# Editing a nanobody against a DUF2087 protein

A loop glutamine, offering both its side chain and its backbone to a partner, stood out in this binding site. It belonged to the target, a DUF2087 domain-containing protein from Bacillota, and the binder was a nanobody of 122 residues. All structures here were computed, so every effect on binding is a prediction, not a measurement.

Target sequence: MDKRYVATMEEQEKVLRTFFKKGADGPIETFPSKEKRKLIILQHIITRFDQTKNYTEKEVNDVLKRIYRDFAIIRRYLIDYGFMKRNKDGSKYWVNV

Starting nanobody: QVQLQESGGGLVQAGGSLRLSCAASGNSFIILAAGWYRQAPGKERELVAGIYRRGRTNYADSVKGRFTISRDNAKNTVYLQMNSLKPEDTAVYYCAVLAVSLGGPLTLTNYWGQGTQVTVSS

Predicted starting complex, target first:
């Protein structure tokens, strides 16, 4: 069943330990295929961004490159799931708060 | 749906303090991120403080060291402690949250309060 539920705190911690093997502030080598796990990881990744700041796409990429090699898919997910927004021409990204 | 109610605004002399509160109510939601925006007449709305569900905070340079954002998860309430207020802090302050619904398909939705006036006199 494909659900976008917010997981329990225990589920979140287990997923984070599984994927962030070098610590919560470190990189991941794989990105999960299950949607619930994707959302748990994205909720953690978004906290790497300053809520008060506007970012260029390059600046977003620079943050995400330290996390995962295929950073463009992470950037797309952050927008698609509503964690970040961008303007129409893609010149400005910000945390959706 | 989530409703936000701000309180704690008012008139204060420069150098004074105010504490803003934002109470969130509604059915079955979690606040992932919250923040306080402000907007002075003729200016763009700016986010001056933000807090994530796990507690990490961010501040605009203009308020660092003077403002502190916090949250009380049991009360679903977000606070802004504003110290050393300046006339430049005069604005309508808006609470905003990014919330996710529970018990169904994940939906991330923004909610905004109606705003509370803060006026700092010289």
């Amino acid at each position: 069943m494909d659900k976008r539920y917010v997981a329990t705190m225990e589920e979140q911690e287990k997923v984070l330990r599984t994927f962030f093997k070098k610590g919560a502030d470190g990189p991941i080598e794989t990105f999960p295929s299950k949607e619930k796990r994707k959302l748990i990881i994205l909720q953690h990744i978004i906290t790497r961004f300053d809520q008060t700041k506007n970012y260029t796409e390059k600046e977003v990429n620079d943050v995400l490159k330290r996390i995962y090699r295929d950073f463009a898919i992470i950037r797309r997910y952050l927008i698609d799931y509503g964690f970040m927004k961008r303007n129409k021409d893609g010149s400005k990204y910000w945390v959706n708060v | 749906q989530v409703q936000l109610q701000e309180s704690g605004g008012g008139l204060v002399q420069a150098g004074g303090s105010l504490r803003l509160s934002c109470a969130a109510s509604g059915n079955s939601f979690i606040i992932l991120a919250a923040g306080w925006y402000r907007q002075a007449p003729g200016k763009e709305r700016e986010l001056v403080a933000g807090i994530y569900r796990r507690g990490r905070t961010n501040y605009a340079d203009s308020v660092k060291g003077r403002f502190t954002i916090s949250r009380d998860n049991a009360k679903n309430t977000v606070y802004l402690q504003m110290n050393s207020l300046k006339p430049e802090d005069t604005a309508v302050y808006y609470c905003a949250v990014l919330a996710v619904s529970l018990g169904g398909p994940l939906t991330l939705t923004n909610y905004w309060g109606q705003g509370t006036q803060v006026t700092v006199s010289s």

Numbering runs sequentially along each chain and follows no antibody scheme. Residues belong to the binder unless marked as the target's.

At the start, target Q51 met L47 of the nanobody's framework and Y52 and N58 of CDR2, the second of its three binding loops. CDR1 lay against target V6, Q43 and V97, while CDR3 reached target V6, L39, F83 and N96. Each round was made from, and compared with, the best design so far, called the working design.

## Round 1: S28N+R56K

The binder was changed by S28N+R56K, and predicted binding improved. In CDR2, K56 kept the arginine's hydrogen bond to the backbone of target T47 and also packed against that residue. In CDR1, N28 grazed target D2, where serine had no steady partner. Elsewhere, L32 gained contact with target F83, and R53 formed a hydrogen bond to target Q43. These additions may explain the gain, though neither edit was tested alone. Both were carried forward.

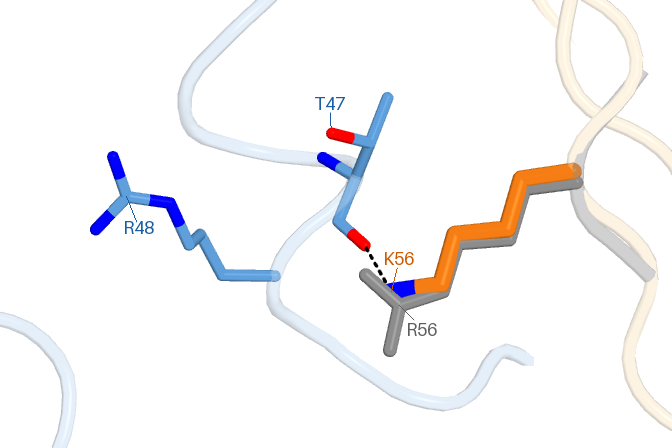
R56K beside target T47 and R48, with the old side chain in gray, the new one in orange and target residues in blue. Here and below, any dashes link polar atoms that lie close in one sampled model; only those that persist from model to model count as bonds in the text.

## Round 2: N28L+Y52D

With N28L+Y52D, predicted affinity worsened sharply. Y52 had packed against target I46, T47, Q51 and V95 and hydrogen-bonded to the backbone of target I46 and F49, whereas N28 had only brushed the target. The variant could not be placed reliably, so its contacts were unknown. Exchanging a broad ring for a short, charged group that is costly to bury was the likelier cause. Neither edit was kept.

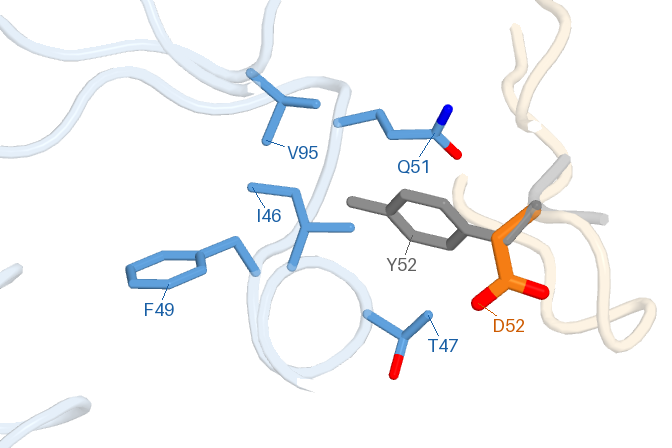
Y52D overlaid on the earlier pose, near target I46, T47, F49, Q51 and V95.

## Round 3: R53H+L98Y

R53H+L98Y pointed to a large loss of predicted affinity. R53 in CDR2 had supplied the hydrogen bond to target Q43, and L98 in CDR3 had rested on target N96. No dependable binding arrangement emerged afterward. Histidine may have lacked arginine's reach, or tyrosine may have crowded the leucine's space, and the pair was dropped.

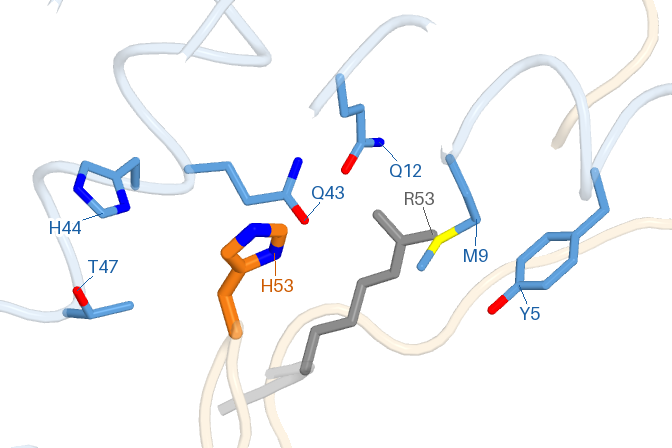
R53H overlaid on the earlier pose, with target residues including Q12, Q43 and T47.

## Round 4: L32V+K56I+L98W

L32V+K56I+L98W was a steep predicted regression from the working design and was discarded. L32 in CDR1 had touched target Q43 and F83, K56 target T47, and L98 target N96. Valine shortened the first side chain, isoleucine removed the second's charge and flexibility, and tryptophan greatly enlarged the third. Any of these could have mattered, but the new complex was too uncertain to tell.

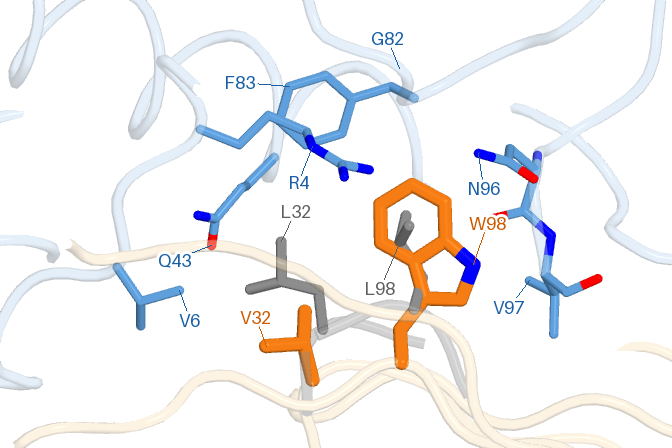
L98W and L32V among target residues including Q43, F83, N96 and V97.

## Round 5: Y52L+L98P

The binder received Y52L+L98P, and a severe impairment of modelled binding followed. Leucine at 52 remained hydrophobic but lacked the flat ring that had lain against target I46, T47 and Q51. Proline at 98, formerly opposite target N96, removed a backbone hydrogen-bond donor and may have distorted CDR3. No trustworthy pose was available to separate these explanations, and the working design stood.

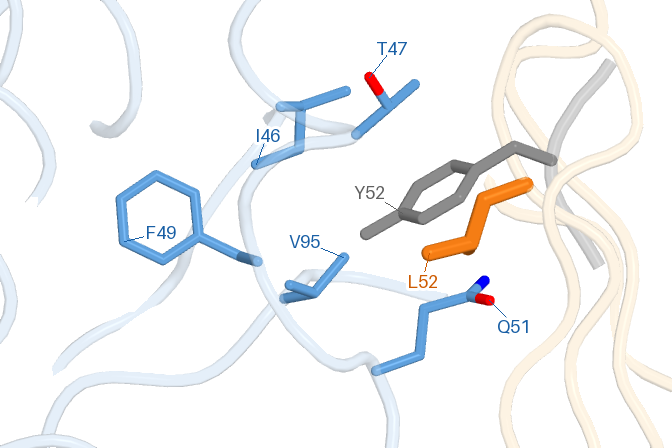
Y52L superimposed on the earlier pose, beside target I46, T47, F49, Q51 and V95.

## Round 6: R53Y+L108Y

After R53Y+L108Y, computed affinity fell steeply. Rigid rings replaced both the flexible arginine bonded to target Q43 and the CDR3 leucine resting on target F83. An aromatic partner can suit a phenylalanine, but only if there is room at the proper angle. The variant found no convincing placement, which left the responsible edit unclear, and both were set aside.

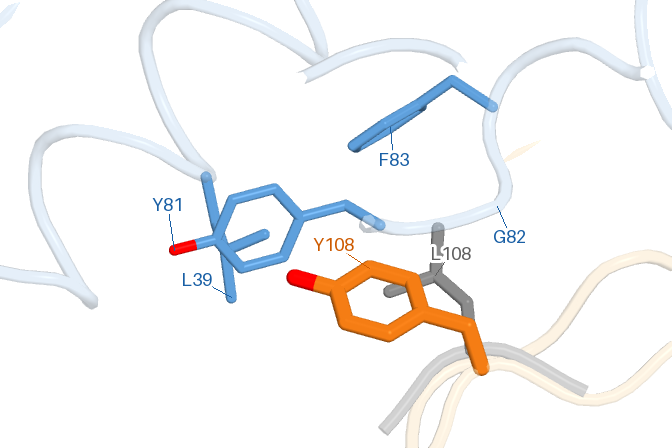
L108Y overlaid on the earlier pose, near target L39, Y81, G82 and F83.

## Round 7: I30M+R54H

I30M+R54H suggested little change in predicted affinity. In CDR1, position 30 traded packing on target Y5 for glancing contact with target T8 and Q12. In CDR2, position 54 lost its salt bridge to target E13 and merely brushed target Q12. The bond from R53 to target Q43 also disappeared. Those polar links therefore seemed dispensable, perhaps because water could satisfy the same groups. With no gain, the edits were not adopted.

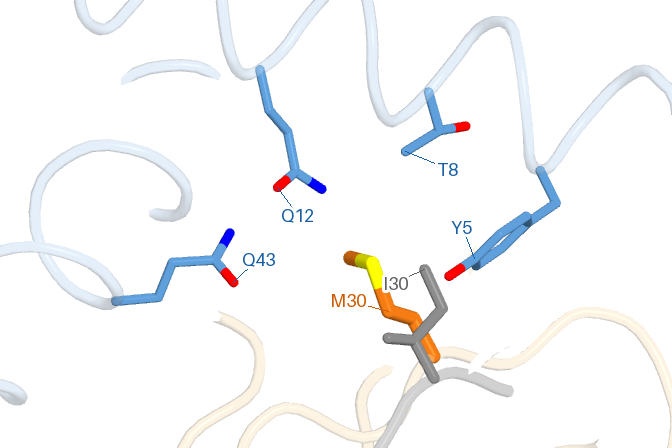
I30M beside target Y5, T8, Q12 and Q43.

## Round 8: Y52I+G103E

Y52I+G103E fell far behind the working design in predicted binding and was dropped. G103 in CDR3 had grazed target R4, so glutamate might have found an opposite charge there, but no reliable pose showed it. Meanwhile, branched isoleucine could hardly reproduce the tyrosine's flat face against target I46, T47 and Q51. Losing the ring fitted the earlier results, though losing glycine's flexibility could also have contributed.

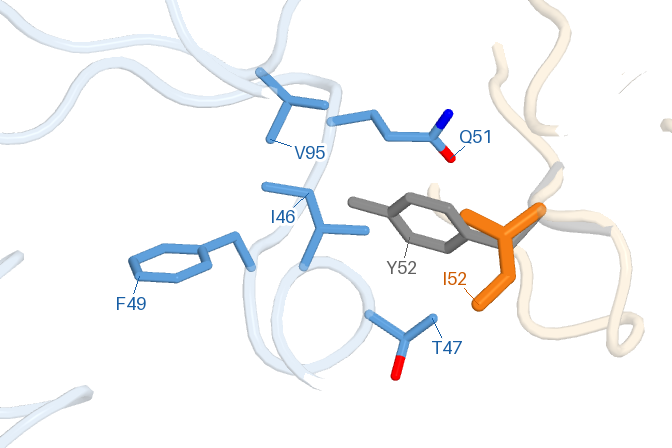
Y52I superimposed on the earlier pose, with target I46, T47, F49, Q51 and V95.

## Round 9: G50T+R54H

Changing the binder by G50T+R54H greatly impaired predicted binding. G50 in CDR2 had lightly touched target Q51, and R54 had paired with target E13, but the new contacts could not be resolved. Because R54H had been tolerated in round 7, suspicion fell on G50T, which may have put a side chain where there was no room. Neither edit was retained.

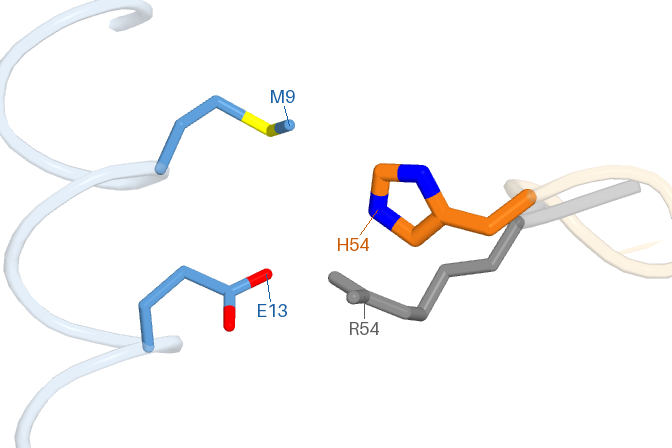
R54H overlaid on the earlier pose, near target M9 and E13.

## Round 10: L98I+G103I

With L98I+G103I, expected affinity worsened. I98 still packed against target N96, while position 103 exchanged a faint contact with target R4 for one with target D2. The visible losses lay elsewhere, as L32 left target F83 and R53 lost its bond to target Q43. Branched residues in CDR3 may thus have disturbed how the other loops sat. The working design was unchanged.

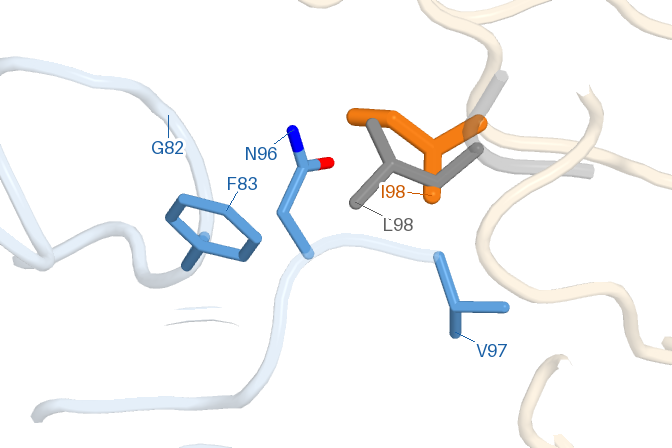
L98I beside target G82, F83, N96 and V97.

## Round 11: Y52L+L106A+L108G

Y52L+L106A+L108G signalled a large loss of modelled affinity. Besides removing the ring at 52, the edits cut back the CDR3 leucines that had covered target L39 and F83. Stripping hydrophobic surface from separate parts of the interface plausibly explained why no credible complex emerged, although the share of each edit was unknown. None was kept.

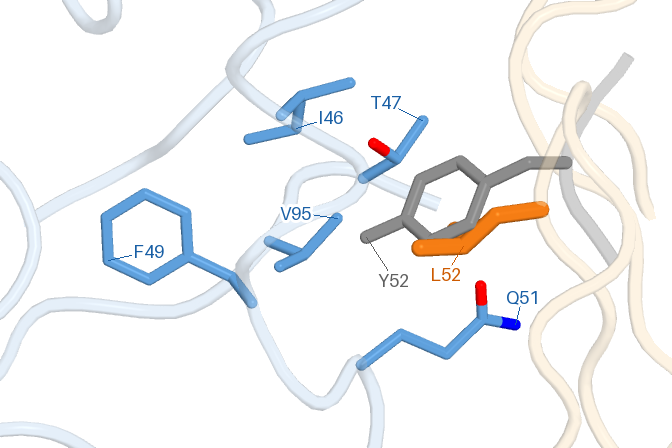
Y52L with target I46, T47, F49, Q51 and V95.

## Round 12: I51L+R53Q+A96V

I51L+R53Q+A96V marked a major predicted setback from the working design and was discarded. I51 in CDR2 had hydrogen-bonded through its backbone to target Q51, R53 had reached target Q43, and A96 in CDR3 had skimmed target V97. The new pose was uncertain. Glutamine offered less reach than arginine and no charge, while the other edits may have altered the packing that supported the loops.

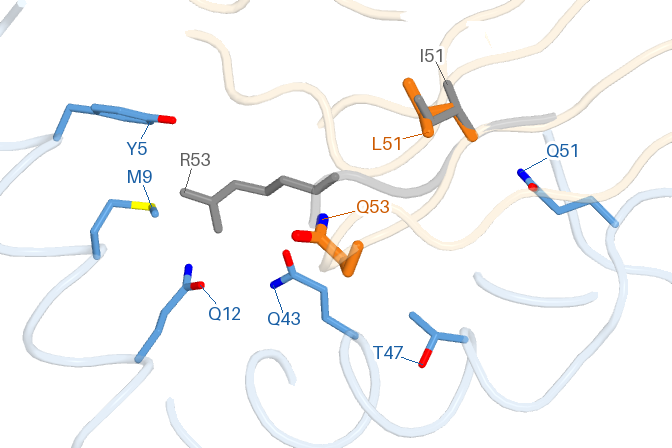
R53Q and I51L overlaid on the earlier pose, with target residues including Q12, Q43 and Q51.

## Round 13: L32V+A34P+R53L

The binder took on L32V+A34P+R53L, and computed binding suffered badly. Valine may have been too short to span target Q43 and F83, and a leucine side chain at 53 could not hydrogen-bond to target Q43. Proline constrained the CDR1 backbone where alanine had brushed target Q51 and V97. Without a dependable pose these remained possibilities, and the edits were left behind.

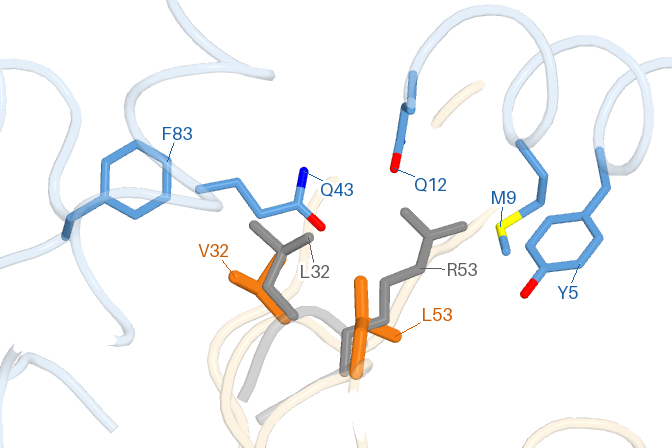
R53L and L32V superimposed on the earlier pose, with target residues including Q12, Q43 and F83.

## Round 14: A33I+R54D+T107V

After A33I+R54D+T107V, predicted affinity improved. In CDR1, A33 had only grazed target Q51 and V97, whereas the larger I33 packed against target I46 and V97. D54 gave up the salt bridge to target E13 and lightly touched target T47, and Y52 lost contact with target V95. Position 107 in CDR3 had no steady partner before or after.

Filling space between hydrophobic target residues was the most plausible benefit, although A33I was not tested alone. All three edits entered the working design.

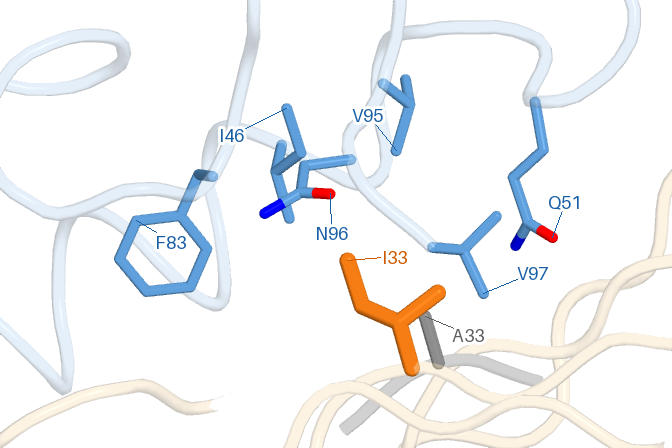
A33I among target residues including I46, Q51, F83 and V97.

## Round 15: L32R+L106P

L32R+L106P indicated a large drop in predicted affinity. R32 kept contact with target Q43 but lost target F83, a poorer match perhaps for its charged tip. L106 had packed along the target helix at E35, K36 and L39, whereas proline only skimmed target E35, L39 and Y81. The binder shifted, separating L98 from target F83 and breaking the bond from R53 to target Q43. Reduced hydrophobic packing probably contributed, and neither edit was kept.

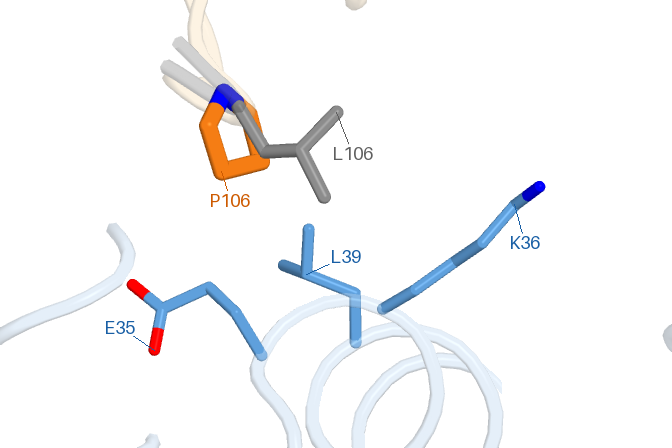
L106P beside target E35, K36 and L39.

## Round 16: G50Q+L102D

G50Q+L102D came out far below the working design in predicted binding and was rejected. L102 in CDR3 had no steady target contact by then, while G50 lay close to target Q51. The variant could not be positioned with confidence. As in round 9, crowding at position 50 was a reasonable inference, though an effect of the new charge at 102 could not be excluded.

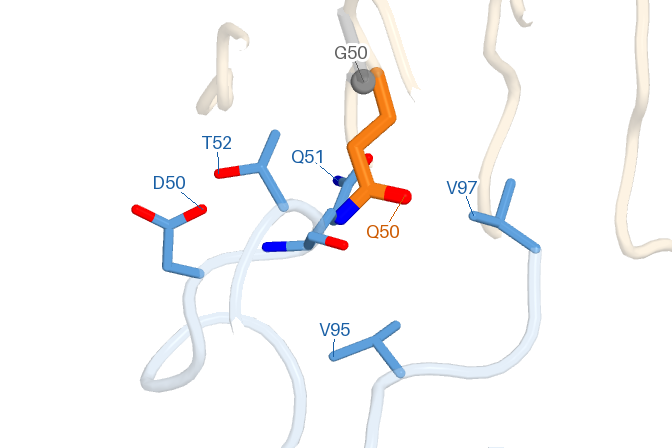
G50Q overlaid on the earlier pose, near target D50, Q51, T52, V95 and V97.

## Round 17: Y52F+G103D

The binder was changed by Y52F+G103D, with essentially no net effect on predicted binding. F52 preserved the packing against target I46, T47 and Q51 but, lacking the hydroxyl, lost the hydrogen bonds to the backbone of target I46 and F49. D103 formed a salt bridge with target R4, where glycine had no steady contact.

Set beside the aspartate, leucine and isoleucine variants at 52, this suggested that the ring mattered more than the hydroxyl. The new salt bridge might, however, have offset a real cost. The edits were not adopted.

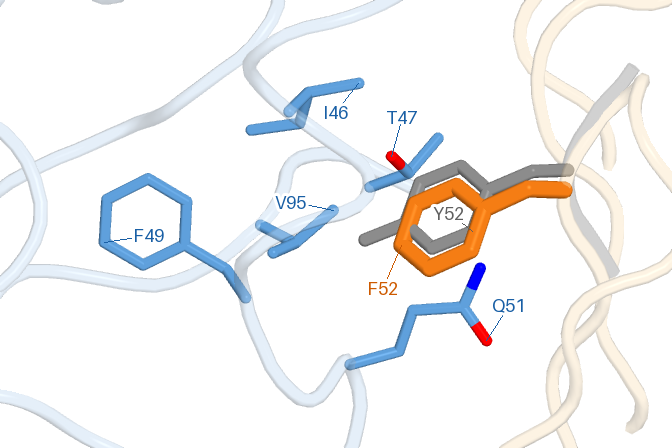
Y52F beside target I46, T47, F49, Q51 and V95.

## The resulting design

The best design came from round 14 and carried S28N+A33I+R54D+R56K+T107V. It was predicted to bind far better than the starting nanobody, with a confidently modelled interface.

Final sequence: QVQLQESGGGLVQAGGSLRLSCAASGNNFIILIAGWYRQAPGKERELVAGIYRDGKTNYADSVKGRFTISRDNAKNTVYLQMNSLKPEDTAVYYCAVLAVSLGGPLVLTNYWGQGTQVTVSS

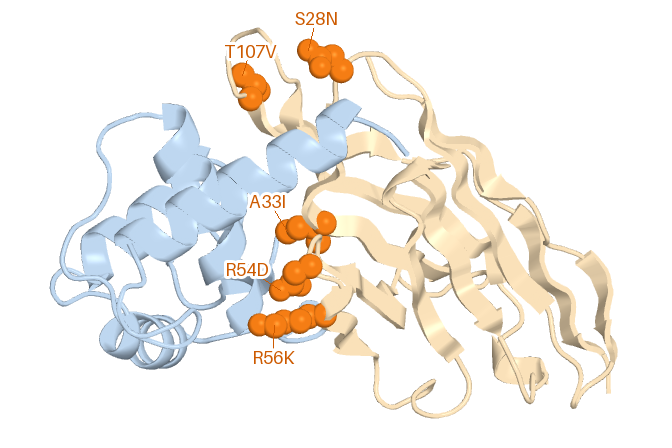
The whole final complex, with the target in pale blue, the binder in pale orange and side chains that differ from the start as orange spheres.

## What this target wants from a binder

The predictions favored an aromatic ring at binder position 52 against target I46, T47 and Q51, with hydrophobic side chains covering the surface nearby. Isoleucine at 33 bridged target I46 and V97, leucines at 32, 98 and 108 gathered around target F83, and leucine at 106 lay along target E35, K36 and L39.

The favored polar residues included arginine at 53, reaching target Q12 and Q43, and lysine at 56 against target T47. Every variant replacing R53 fared much worse, although round 7 suggested that its bond to target Q43 was not the whole reason. Y37, L47, N58 and N110 also contacted the target's loops, around its Q51, N96 and V97, but were never varied.

Since edits always came in groups, these preferences remained inferences. The salt bridge from position 54 appeared optional. The predictions argued against non-aromatic residues at 52, anything larger than glycine at 50, prolines at 34, 98 or 106, and shrinking, enlarging or charging the leucines around target F83.